# Swaps in an antibody Fv against polymerase nucleotidyl transferase domain-containing protein

The target is polymerase nucleotidyl transferase domain-containing protein: MIDLPQEQLETVRRILSGHVHGAEIRVFGSRVQGNAKPWSDLDLVIIGNKKLELGALGDLREAFEESDLPIRIDVLDWHSISSEFRKVIQARFELL

The starting Fv, with VH and VL each numbered sequentially: VH: EVQLVQSGAEVKKPGASVKVSCKASGYTFTLSNIHWVRQAPGQGLEWIGYIDPEDGDTTYARKFQGRVTMTADTSTSTVYMELSSLRSEDTAVYYCARQKRYSSGPLRYWGQGTLVTVSS VL: DVQVTQSPSSLSASVGDRVTITCRSSQSLQNYKGRKYLSWYLHKPGKAPQLLIYEGSFWASGVPDRFSGSGSGTDFTLTISSLQPEDFATYYCQQGANDILTFGQGTKVEIK

In silico complex, binder last:
């Protein structure tokens, strides 16, 4: 289970659906490990067929920045992170 | 839309204090830090500090520690910056700027600026 | 404290020129996830500063794509691919890797 209030999770899903299509989205980090604090980031990784265009990732980050979400949404592109970090994510995640 | 509206220009004598206001609208006031940045004539941008309006927590640049006080009034969505013991080198345009709390640090929205002139 | 230094301090250019401004930090501005705590601003006299680029390379809303940011670690670059009349201004980099913000000294871009 993702440790985030339902209304905030709904806002996250709504923003994602407006910017990302046809990609798997994984939540990782403290919000799926049971050790999140109220101020903890929500860590997301987007797994599409290819690397997102810089503009598309930027538009998504801007949408989260302009939202009323009380925490930071940290968005990564699977195709832009190291193989070591991919292993960290693969060890523990939830589908969004 | 996000707006930061600052109080009007001030003329002060050396040794006085000035209090500049920054009224925020268009977002949830307590979810963003408000930073203050100034630019003296012929100089670059200089960071003064910030306040977190949720709990009133502040961080000030070392140069201004002891002379600056920032406060927030959540009922009016207004931040204040007070600078004391003014000198002529404090003559500058003072800006407030919004940074979403816990973000990567960009100052995304800026007030229009307040000219503070310190002269004898 | 983290220091950032811009280069050059000023430059003269013509409309249509490619302009490159660099920003060097005394410490890495990149966290373990690769996130970059470096922003670029445009500032004209009498106007508020305007955010152009954040996190090293992402455009703020409404910023033309002739502006681009690149770099990692301690070395960052702002590029204007084809200078326009409205681009004559002073540009600042700004680090935010900790609770203290630091601006570079500025780069004034003047008409040749």
């Amino acid at each position: 289970m993702i440790d985030l209030p339902q209304e905030q999770l709904e806002t996250v899903r709504r923003i994602l659906s407006g910017h990302v299509h046809g990609a798997e989205i994984r939540v990782f980090g403290s919000r799926v490990q049971g050790n999140a604090k109220p101020w903890s980031d929500l860590d997301l990784v987007i797994i599409g067929n290819k690397k997102l265009e810089l503009g598309a990732l930027g538009d998504l980050r801007e949408a989260f920045e302009e939202s009323d979400l009380p925490i930071r949404i940290d968005v990564l592109d699977w195709h832009s992170i190291s193989s070591e970090f991919r292993k960290v994510i693969q060890a523990r995640f939830e589908l969004l | 839309e996000v707006q930061l509206v600052q109080s009007g220009a001030e003329v002060k004598k050396p040794g006085a204090s000035v209090k500049v206001s920054c009224k925020a609208s268009g977002y949830t006031f307590t979810l963003s830090n408000i930073h203050w940045v100034r630019q003296a004539p012929g100089q670059g941008l200089e960071w003064i500090g910030y306040i977190d309006p949720e709990d009133g927590d502040t961080t000030y640049a070392r140069k201004f520690q002891g002379r600056v006080t920032m406060t927030a009034d959540t009922s009016t969505s207004t931040v204040y910056m007070e600078l004391s013991s003014l000198r002529s080198e404090d003559t500058a345009v003072y800006y407030c700027a919004r940074q979403k709390r816990y973000s990567s640090g960009p100052l995304r929205y800026w007030g229009q600026g307040t000219l503070v002139t310190v002269s004898s | 404290d983290v220091q950032v230094t811009q280069s050059p301090s000023s430059l003269s250019a013509s409309v249509g020129d490619r302009v490159t401004i660099t920003c060097r930090s005394s410490q890495s501005l990149q966290n373990y996830k690769g996130r970059k705590y470096l922003s670029w601003y445009l500032h004209k006299p009498g106007k508020a500063p305007q955010l152009l680029i954040y996190e090293g390379s992402f455009w703020a809303s409404g910023v033309p794509d002739r502006f681009s940011g690149s770099g990692s670690g301690t070395d960052f670059t702002l590029t204007i691919s084809s200078l326009q009349p409205e681009d004559f201004a002073t540009y600042y980099c700004q680090q935010g890797a900790n609770d203290i913000l630091t601006f570079g000294q500025g780069t004034k871009v003047e008409i040749k």

None of these binders has been made or tested, so every structure and binding effect is a computed prediction.

## VH S103E

Does VH S103E make the Fv bind the target better?

Result: No, it is predicted to bind worse. VH S103 only grazes target E65 and R72, and with glutamate there the complex cannot be modelled reliably. A negative charge beside target E65 may cost more than it gains from R72. The starting Fv remains the working design.

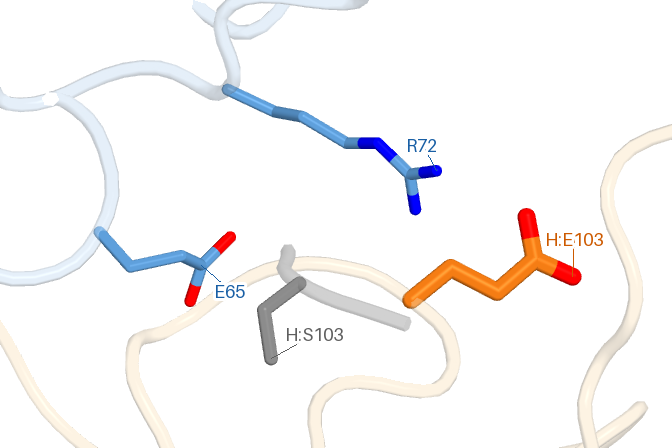
VH S103E is laid onto the earlier pose near target E65 and R72, with the old side chain gray, the new one orange and target residues blue. Each close-up shows one of several predicted models, with close polar atoms joined by dashes; a bond that most other predictions lack is treated as absent in the text.

## VH P106H

Does VH P106H compromise binding?

Result: It doesn't; it strengthens predicted binding. The proline has no lasting contact with the target, whereas histidine rests against target E65 and hydrogen bonds to it. Giving that carboxylate a polar partner probably helps.

Other contacts shift too. VH Y102 gains a backbone hydrogen bond to target R72, and VL K33 a salt bridge with target D41. VH K100 loses hydrogen bonds to the target's F64 backbone and S67 side chain, and VL R35 stops packing against target R72. The swap joins the working design.

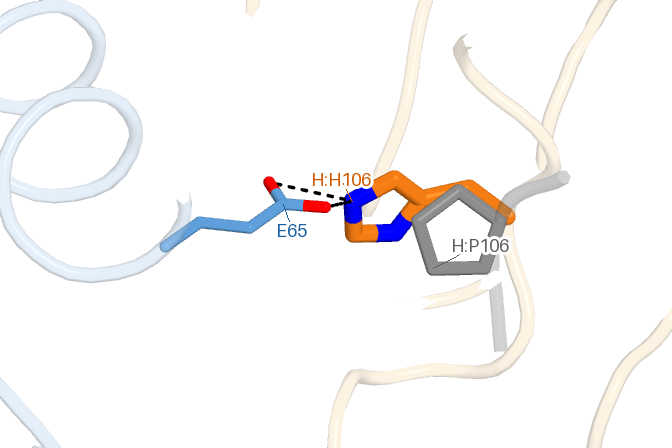
VH P106H is shown with target E65.

## VH R101V

Is the VH R101V variant worse at binding than the working design?

Result: Yes, it is computed to be worse. Neither arginine nor valine keeps a steady hold on the target from this CDR-H3 position, so the contacts do not explain the loss. VH R101 stays.

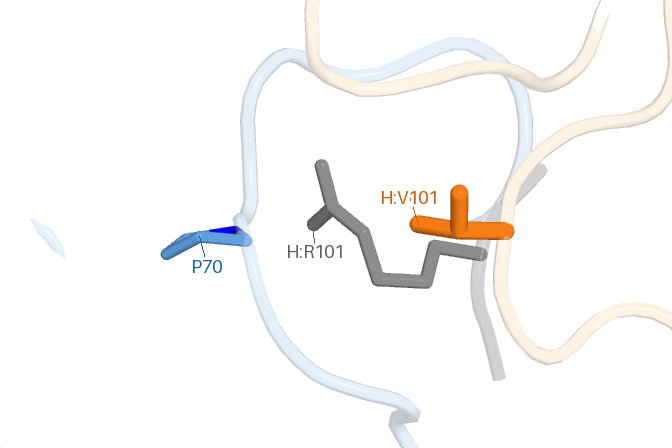
VH R101V is shown with target P70.

## VL R35E+A97L

Does VL R35E+A97L do anything to binding at all?

Result: Yes, it strengthens modelled binding. In CDR-L1, VL R35 forms a salt bridge with target D74 but lies near the like charges of target R61 and R72. Glutamate reverses the trade, pairing with target R72 while sitting near the negative D74. VL E55 also gains a salt bridge with target R72.

VL position 97, in CDR-L3, makes no stable contact as alanine or leucine. A better charge match is plausible, but neither swap is tried alone, so the gain belongs to the pair. Both are carried forward.

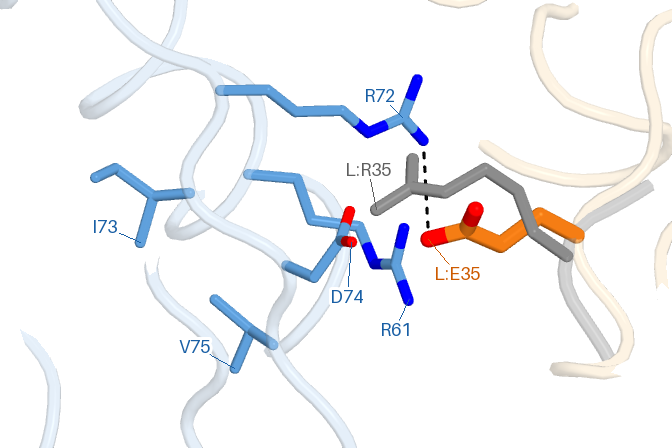
VL R35E is shown with target R61, R72, I73, D74 and V75.

## VH R108Y

Does VH R108Y improve binding?

Result: No, predicted binding is far worse. In CDR-H3, VH R108 lies against target E62 and forms a salt bridge with it. The tyrosine variant has no dependable placement on the target, probably because a neutral ring cannot replace a positive charge facing an acidic helix. Arginine is retained.

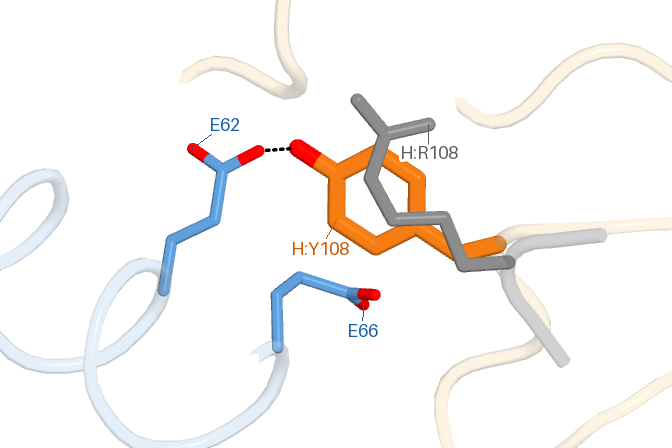
VH R108Y is shown with target E62 and E66.

## VH T28Y

Is binding compromised by VH T28Y?

Result: Yes, it is expected to suffer. VH T28, in CDR-H1, hydrogen bonds to target D68. Tyrosine instead leans on target S67 and D68, and VH Y109 loses its hydrogen bond to target E66. The added packing seems not to repay the lost polar contacts, and the swap is dropped.

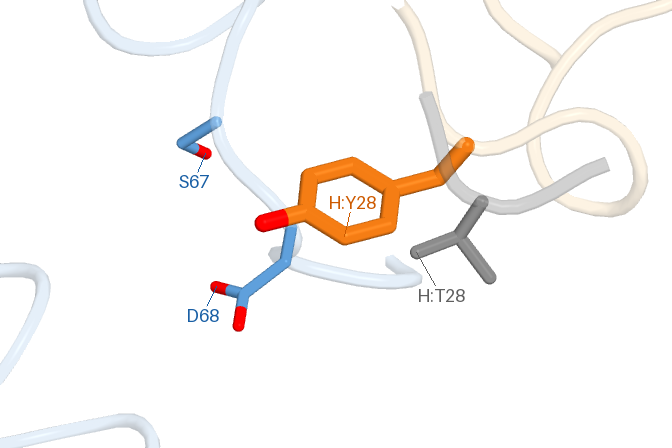
VH T28Y is shown with target S67 and D68.

## VH K100D

Does the VH K100D variant bind less well than the working design?

Result: Yes, it is predicted to be much worse. VH K100 reaches from CDR-H3 across target E65 and hydrogen bonds to the backbone of target E65, S67 and L69. Lysine suits the carbonyl oxygens exposed where a helix gives way to a loop. Aspartate is shorter, negative and unable to donate those bonds, which may be why no convincing bound arrangement emerges. Lysine stays.

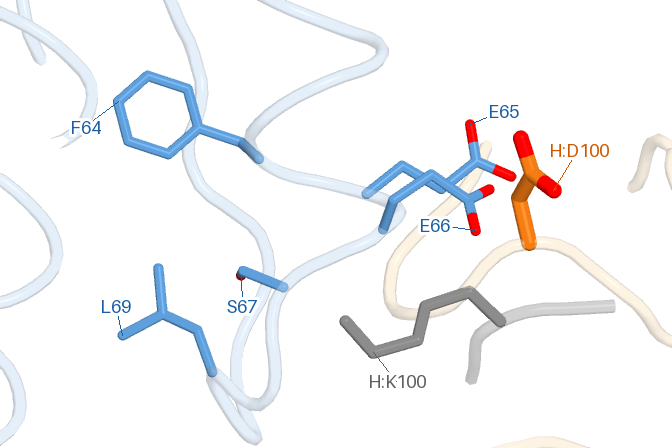
VH K100D is laid onto the earlier pose beside target F64, E65, E66, S67 and L69.

## VL K33N

Does VL K33N have any effect on binding?

Result: Yes, it sharply weakens computed binding. VL K33, in CDR-L1, forms salt bridges with target D41, D43 and D74. Asparagine merely brushes target D74 and F85, apparently lacking the charge and reach this aspartate cluster calls for. The working design keeps its lysine.

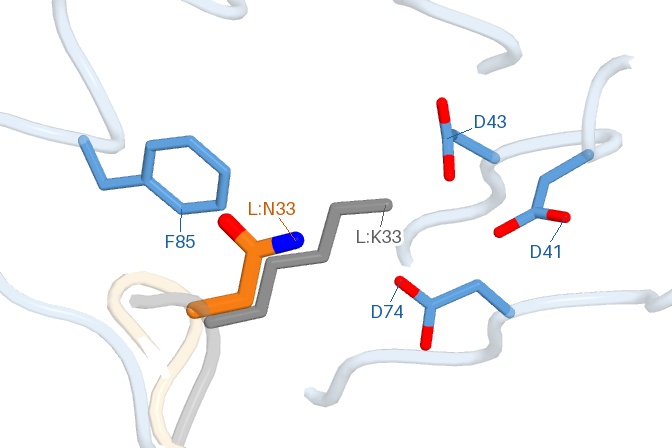
VL K33N is shown with target D41, D43, D74 and F85.

## VL S57R

Does VL S57R make the Fv bind more tightly?

Result: Yes, predicted binding goes up. VL S57, in CDR-L2, scarcely reaches target L54, while arginine packs against it. No salt bridge appears, so the benefit probably comes from the long side chain covering more of the leucine. The swap is kept.

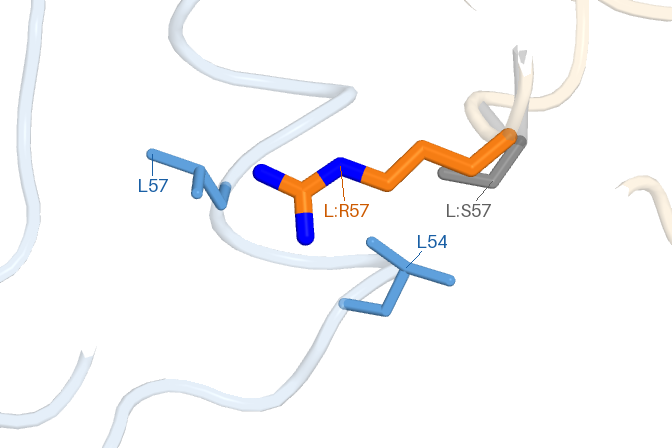
VL S57R is shown with target L54 and L57.

## VH R108W

Does VH R108W harm binding?

Result: Yes, modelled binding is severely compromised. In the working design, VH R108 rests on target E62 and forms salt bridges with target E62, E65 and E66. Tryptophan offers a broad surface but no charge for these glutamates, a likely reason that the variant cannot be placed with confidence. It is set aside.

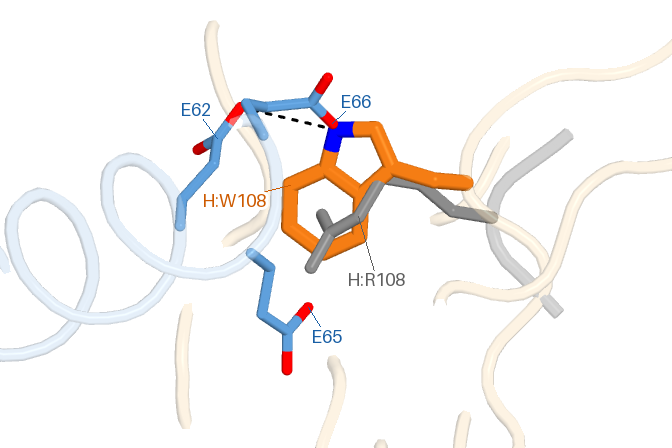
VH R108W is shown with target E62, E65 and E66.

## VH Y102H

Is the VH Y102H variant a poorer binder than the working design?

Result: No, the two are predicted to be about equivalent. VH Y102, in CDR-H3, sits against target W39. Histidine gives up that contact and only skims target R72, while VL E35 gains a salt bridge with target R61. These changes may offset each other, or the lost packing may matter little. Tyrosine remains.

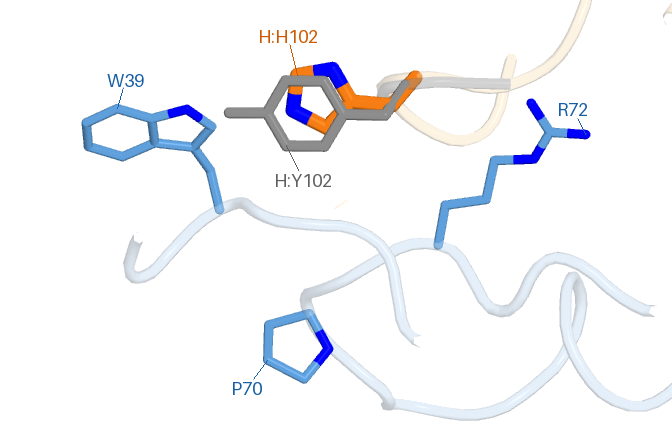
VH Y102H is shown with target W39, P70 and R72.

## VH R98Y

Does VH R98Y change binding at all?

Result: Yes, it greatly weakens predicted binding. VH R98, at the base of CDR-H3, forms a salt bridge with target E66, whereas tyrosine finds no steady partner.

Also lost are the hydrogen bonds from VH T28 to target D68 and from VH K100 to the target E65 backbone, along with VH H106's packing against target E65. New contacts from VH R108, VL E35 and VL Y54 evidently do not compensate. The arginine may both match the acidic helix and help seat its neighbours, and it stays.

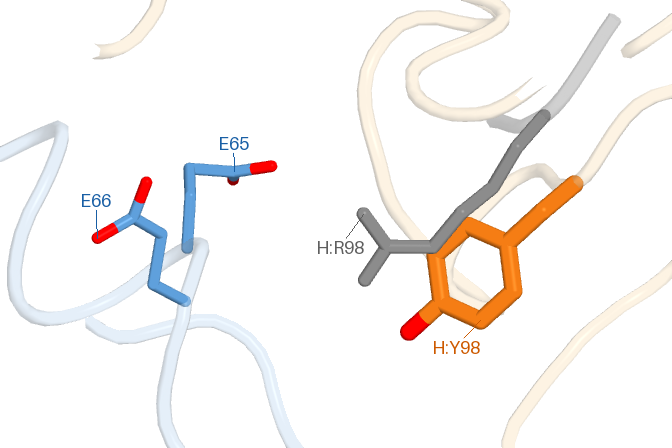
VH R98Y is shown with target E65 and E66.

## VH T28R

Does VH T28R give better binding?

Result: No, computed binding stays about the same. Threonine's hydrogen bond to target D68 gives way to a glancing contact, with no salt bridge despite the opposite charges. Loose electrostatic attraction might cover the loss in a way tyrosine cannot. The working design keeps VH T28.

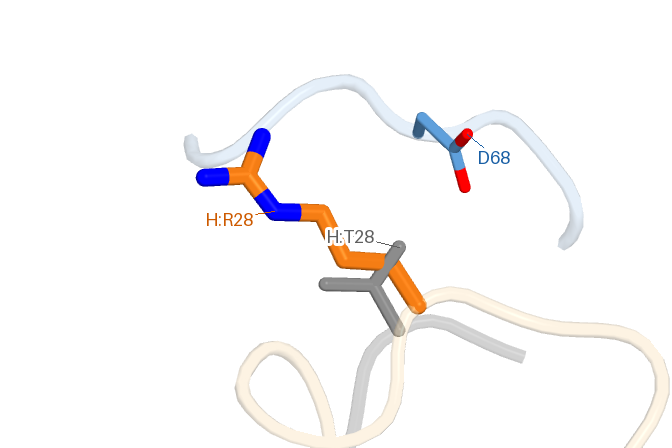
VH T28R is shown with target D68.

## VL E55V

Does VL E55V undermine binding?

Result: It doesn't; binding is predicted to strengthen. VL E55, in CDR-L2, forms salt bridges with target R61 and R72, while valine makes only faint contact with R61. Both target arginines find other partners, however: R61 pairs with VL E35, and R72 hydrogen bonds to VH S104.

With VL E35 already present, another glutamate nearby may be redundant, crowding negative charge into the site and being costly to strip of water. Valine enters the working design.

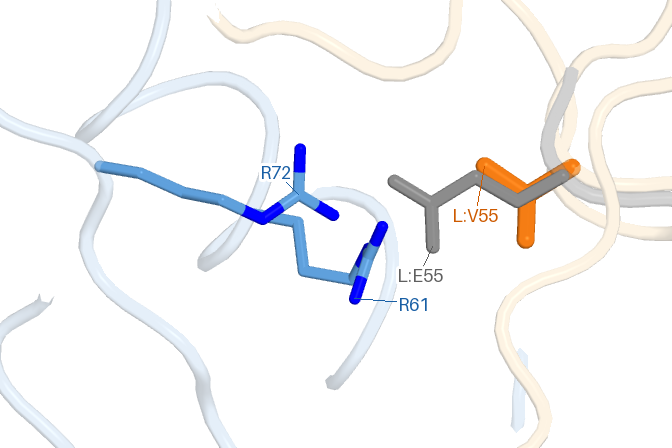
VL E55V is shown with target R61 and R72.

## VH L31T+Y109F

Is the VH L31T+Y109F variant worse at binding than the working design?

Result: Yes, it is modelled as worse. VH L31, in CDR-H1, lies against target D68 and P70, contacts the smaller threonine does not maintain. In CDR-H3, VH F109 still packs against target E66 but lacks the hydroxyl that hydrogen bonds to it.

VH K100 also loses its bond to the target L69 backbone, although VH Y102 gains packing against target I71 and R72. Either swap or both could be responsible, and neither is kept.

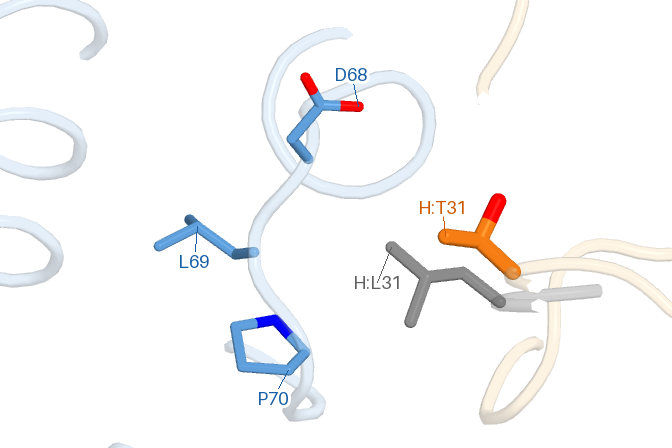
VH L31T is shown with target D68, L69 and P70.

## VH H106Y

Does VH H106Y make any difference to binding?

Result: Yes, it is expected to strengthen it. Like histidine, tyrosine hydrogen bonds to target E65 and packs against it, and nearby VH Y102 now also rests on target I71. The larger ring may fit more snugly or position CDR-H3 better, though the similar contacts leave the reason uncertain. The swap is carried forward.

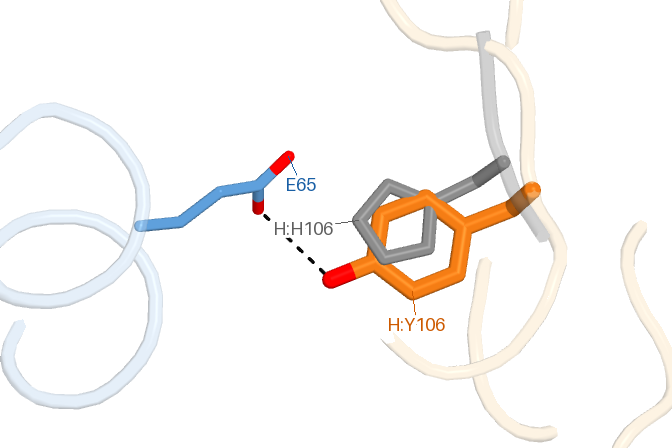
VH H106Y is shown with target E65.

## VH Y102F+S103Y

Does VH Y102F+S103Y help the Fv bind?

Result: No, predicted binding is about level. VH F102 keeps the packing against target I71 and adds target W39, but the backbone hydrogen bond to target R72 disappears. VH Y103 lies against target E65 and R72 and hydrogen bonds to the target I73 backbone, where serine hardly reaches R72.

Meanwhile, VH S104 loses its hydrogen bond to target R72. Gains and losses appear to cancel, and the working design is unchanged.

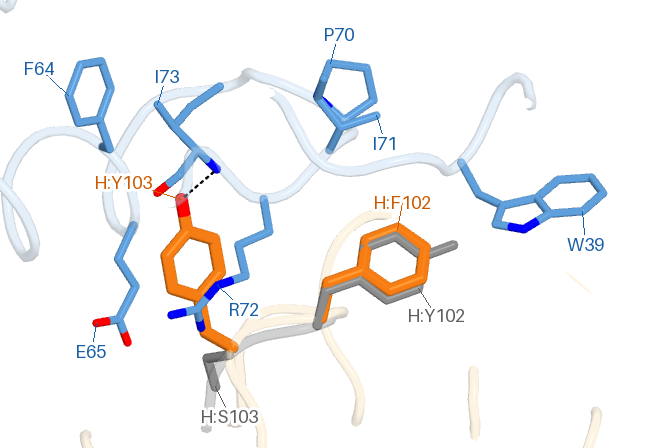
VH Y102F+S103Y is shown with target W39, F64, E65, P70, I71, R72 and I73.

## VH R108T

Does VH R108T compromise binding?

Result: Yes, computed binding falls steeply. Threonine is too short and too neutral to reproduce arginine's packing against target E62 and its salt bridges with target E62, E65 and E66, and no trustworthy complex emerges. Since a small polar residue falls far short just as the aromatic ones do, lost charge is a likelier cause than bulk. VH R108 stays.

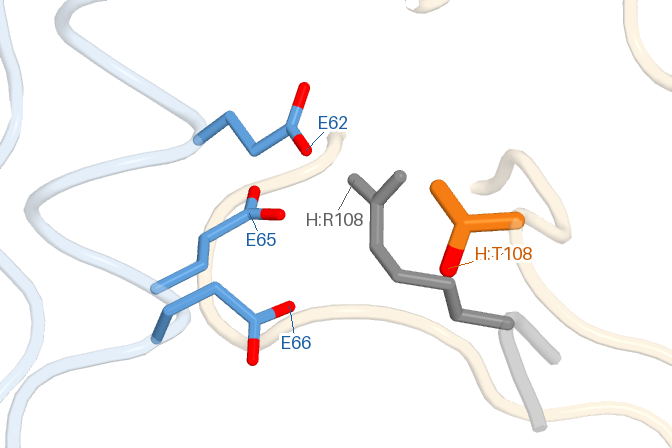
VH R108T is shown with target E62, E65 and E66.

## VH P106Y with VL R35E+E55V+S57R+A97L

The best design overall carries these swaps, reaching VH Y106 by way of histidine. It is predicted to bind far better than the starting Fv, and its interface is modelled with confidence.

Its sequence is: VH: EVQLVQSGAEVKKPGASVKVSCKASGYTFTLSNIHWVRQAPGQGLEWIGYIDPEDGDTTYARKFQGRVTMTADTSTSTVYMELSSLRSEDTAVYYCARQKRYSSGYLRYWGQGTLVTVSS VL: DVQVTQSPSSLSASVGDRVTITCRSSQSLQNYKGEKYLSWYLHKPGKAPQLLIYVGRFWASGVPDRFSGSGSGTDFTLTISSLQPEDFATYYCQQGLNDILTFGQGTKVEIK

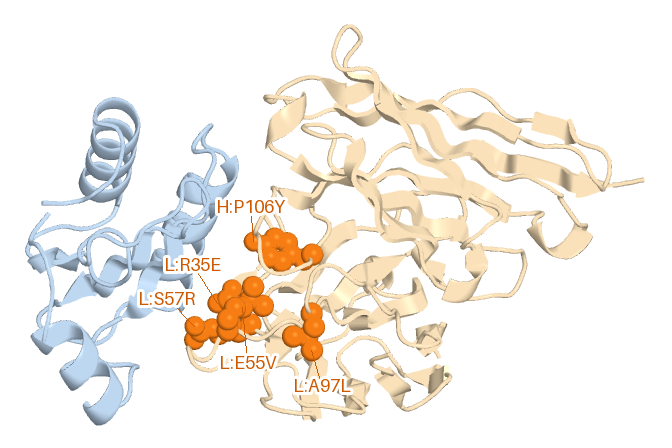
The whole final complex is shown with the target pale blue, the binder pale orange and side chains that differ from the start as orange spheres.

## What does this target want from a binder?

Above all, the predictions favor long, positive side chains at the target's acidic sites. VH R98 and R108 serve the helix bearing target E62, E65 and E66, VH K100 bonds to the backbone at that helix's end, and VL K33 meets target D43 and D74. Near target R61 and R72, the favored arrangement is glutamate at VL 35, tried only alongside VL L97, with a neutral valine at VL 55.

Around these charges, the predictions favor a hydrogen-bonding ring at VH 106, tyrosine more than histidine, and a long side chain at VL 57 against target L54. VL F58 and W59 also cover that leucine in the final model, though neither is varied. VH T28 and L31 suit the target's D68 loop and VH Y109 suits target E66, with the evidence for the latter two coming from a joint swap. VH 102 appears tolerant of other rings.

The predictions argue most strongly against removing the positive charge at VH 98, 100 or 108 or at VL 33. They also disfavor glutamate at VH 103, tyrosine at VH 28 and valine at VH 101. Extra contacts alone do not assure better predicted binding, so each swap is best judged together with what its neighbours gain or lose.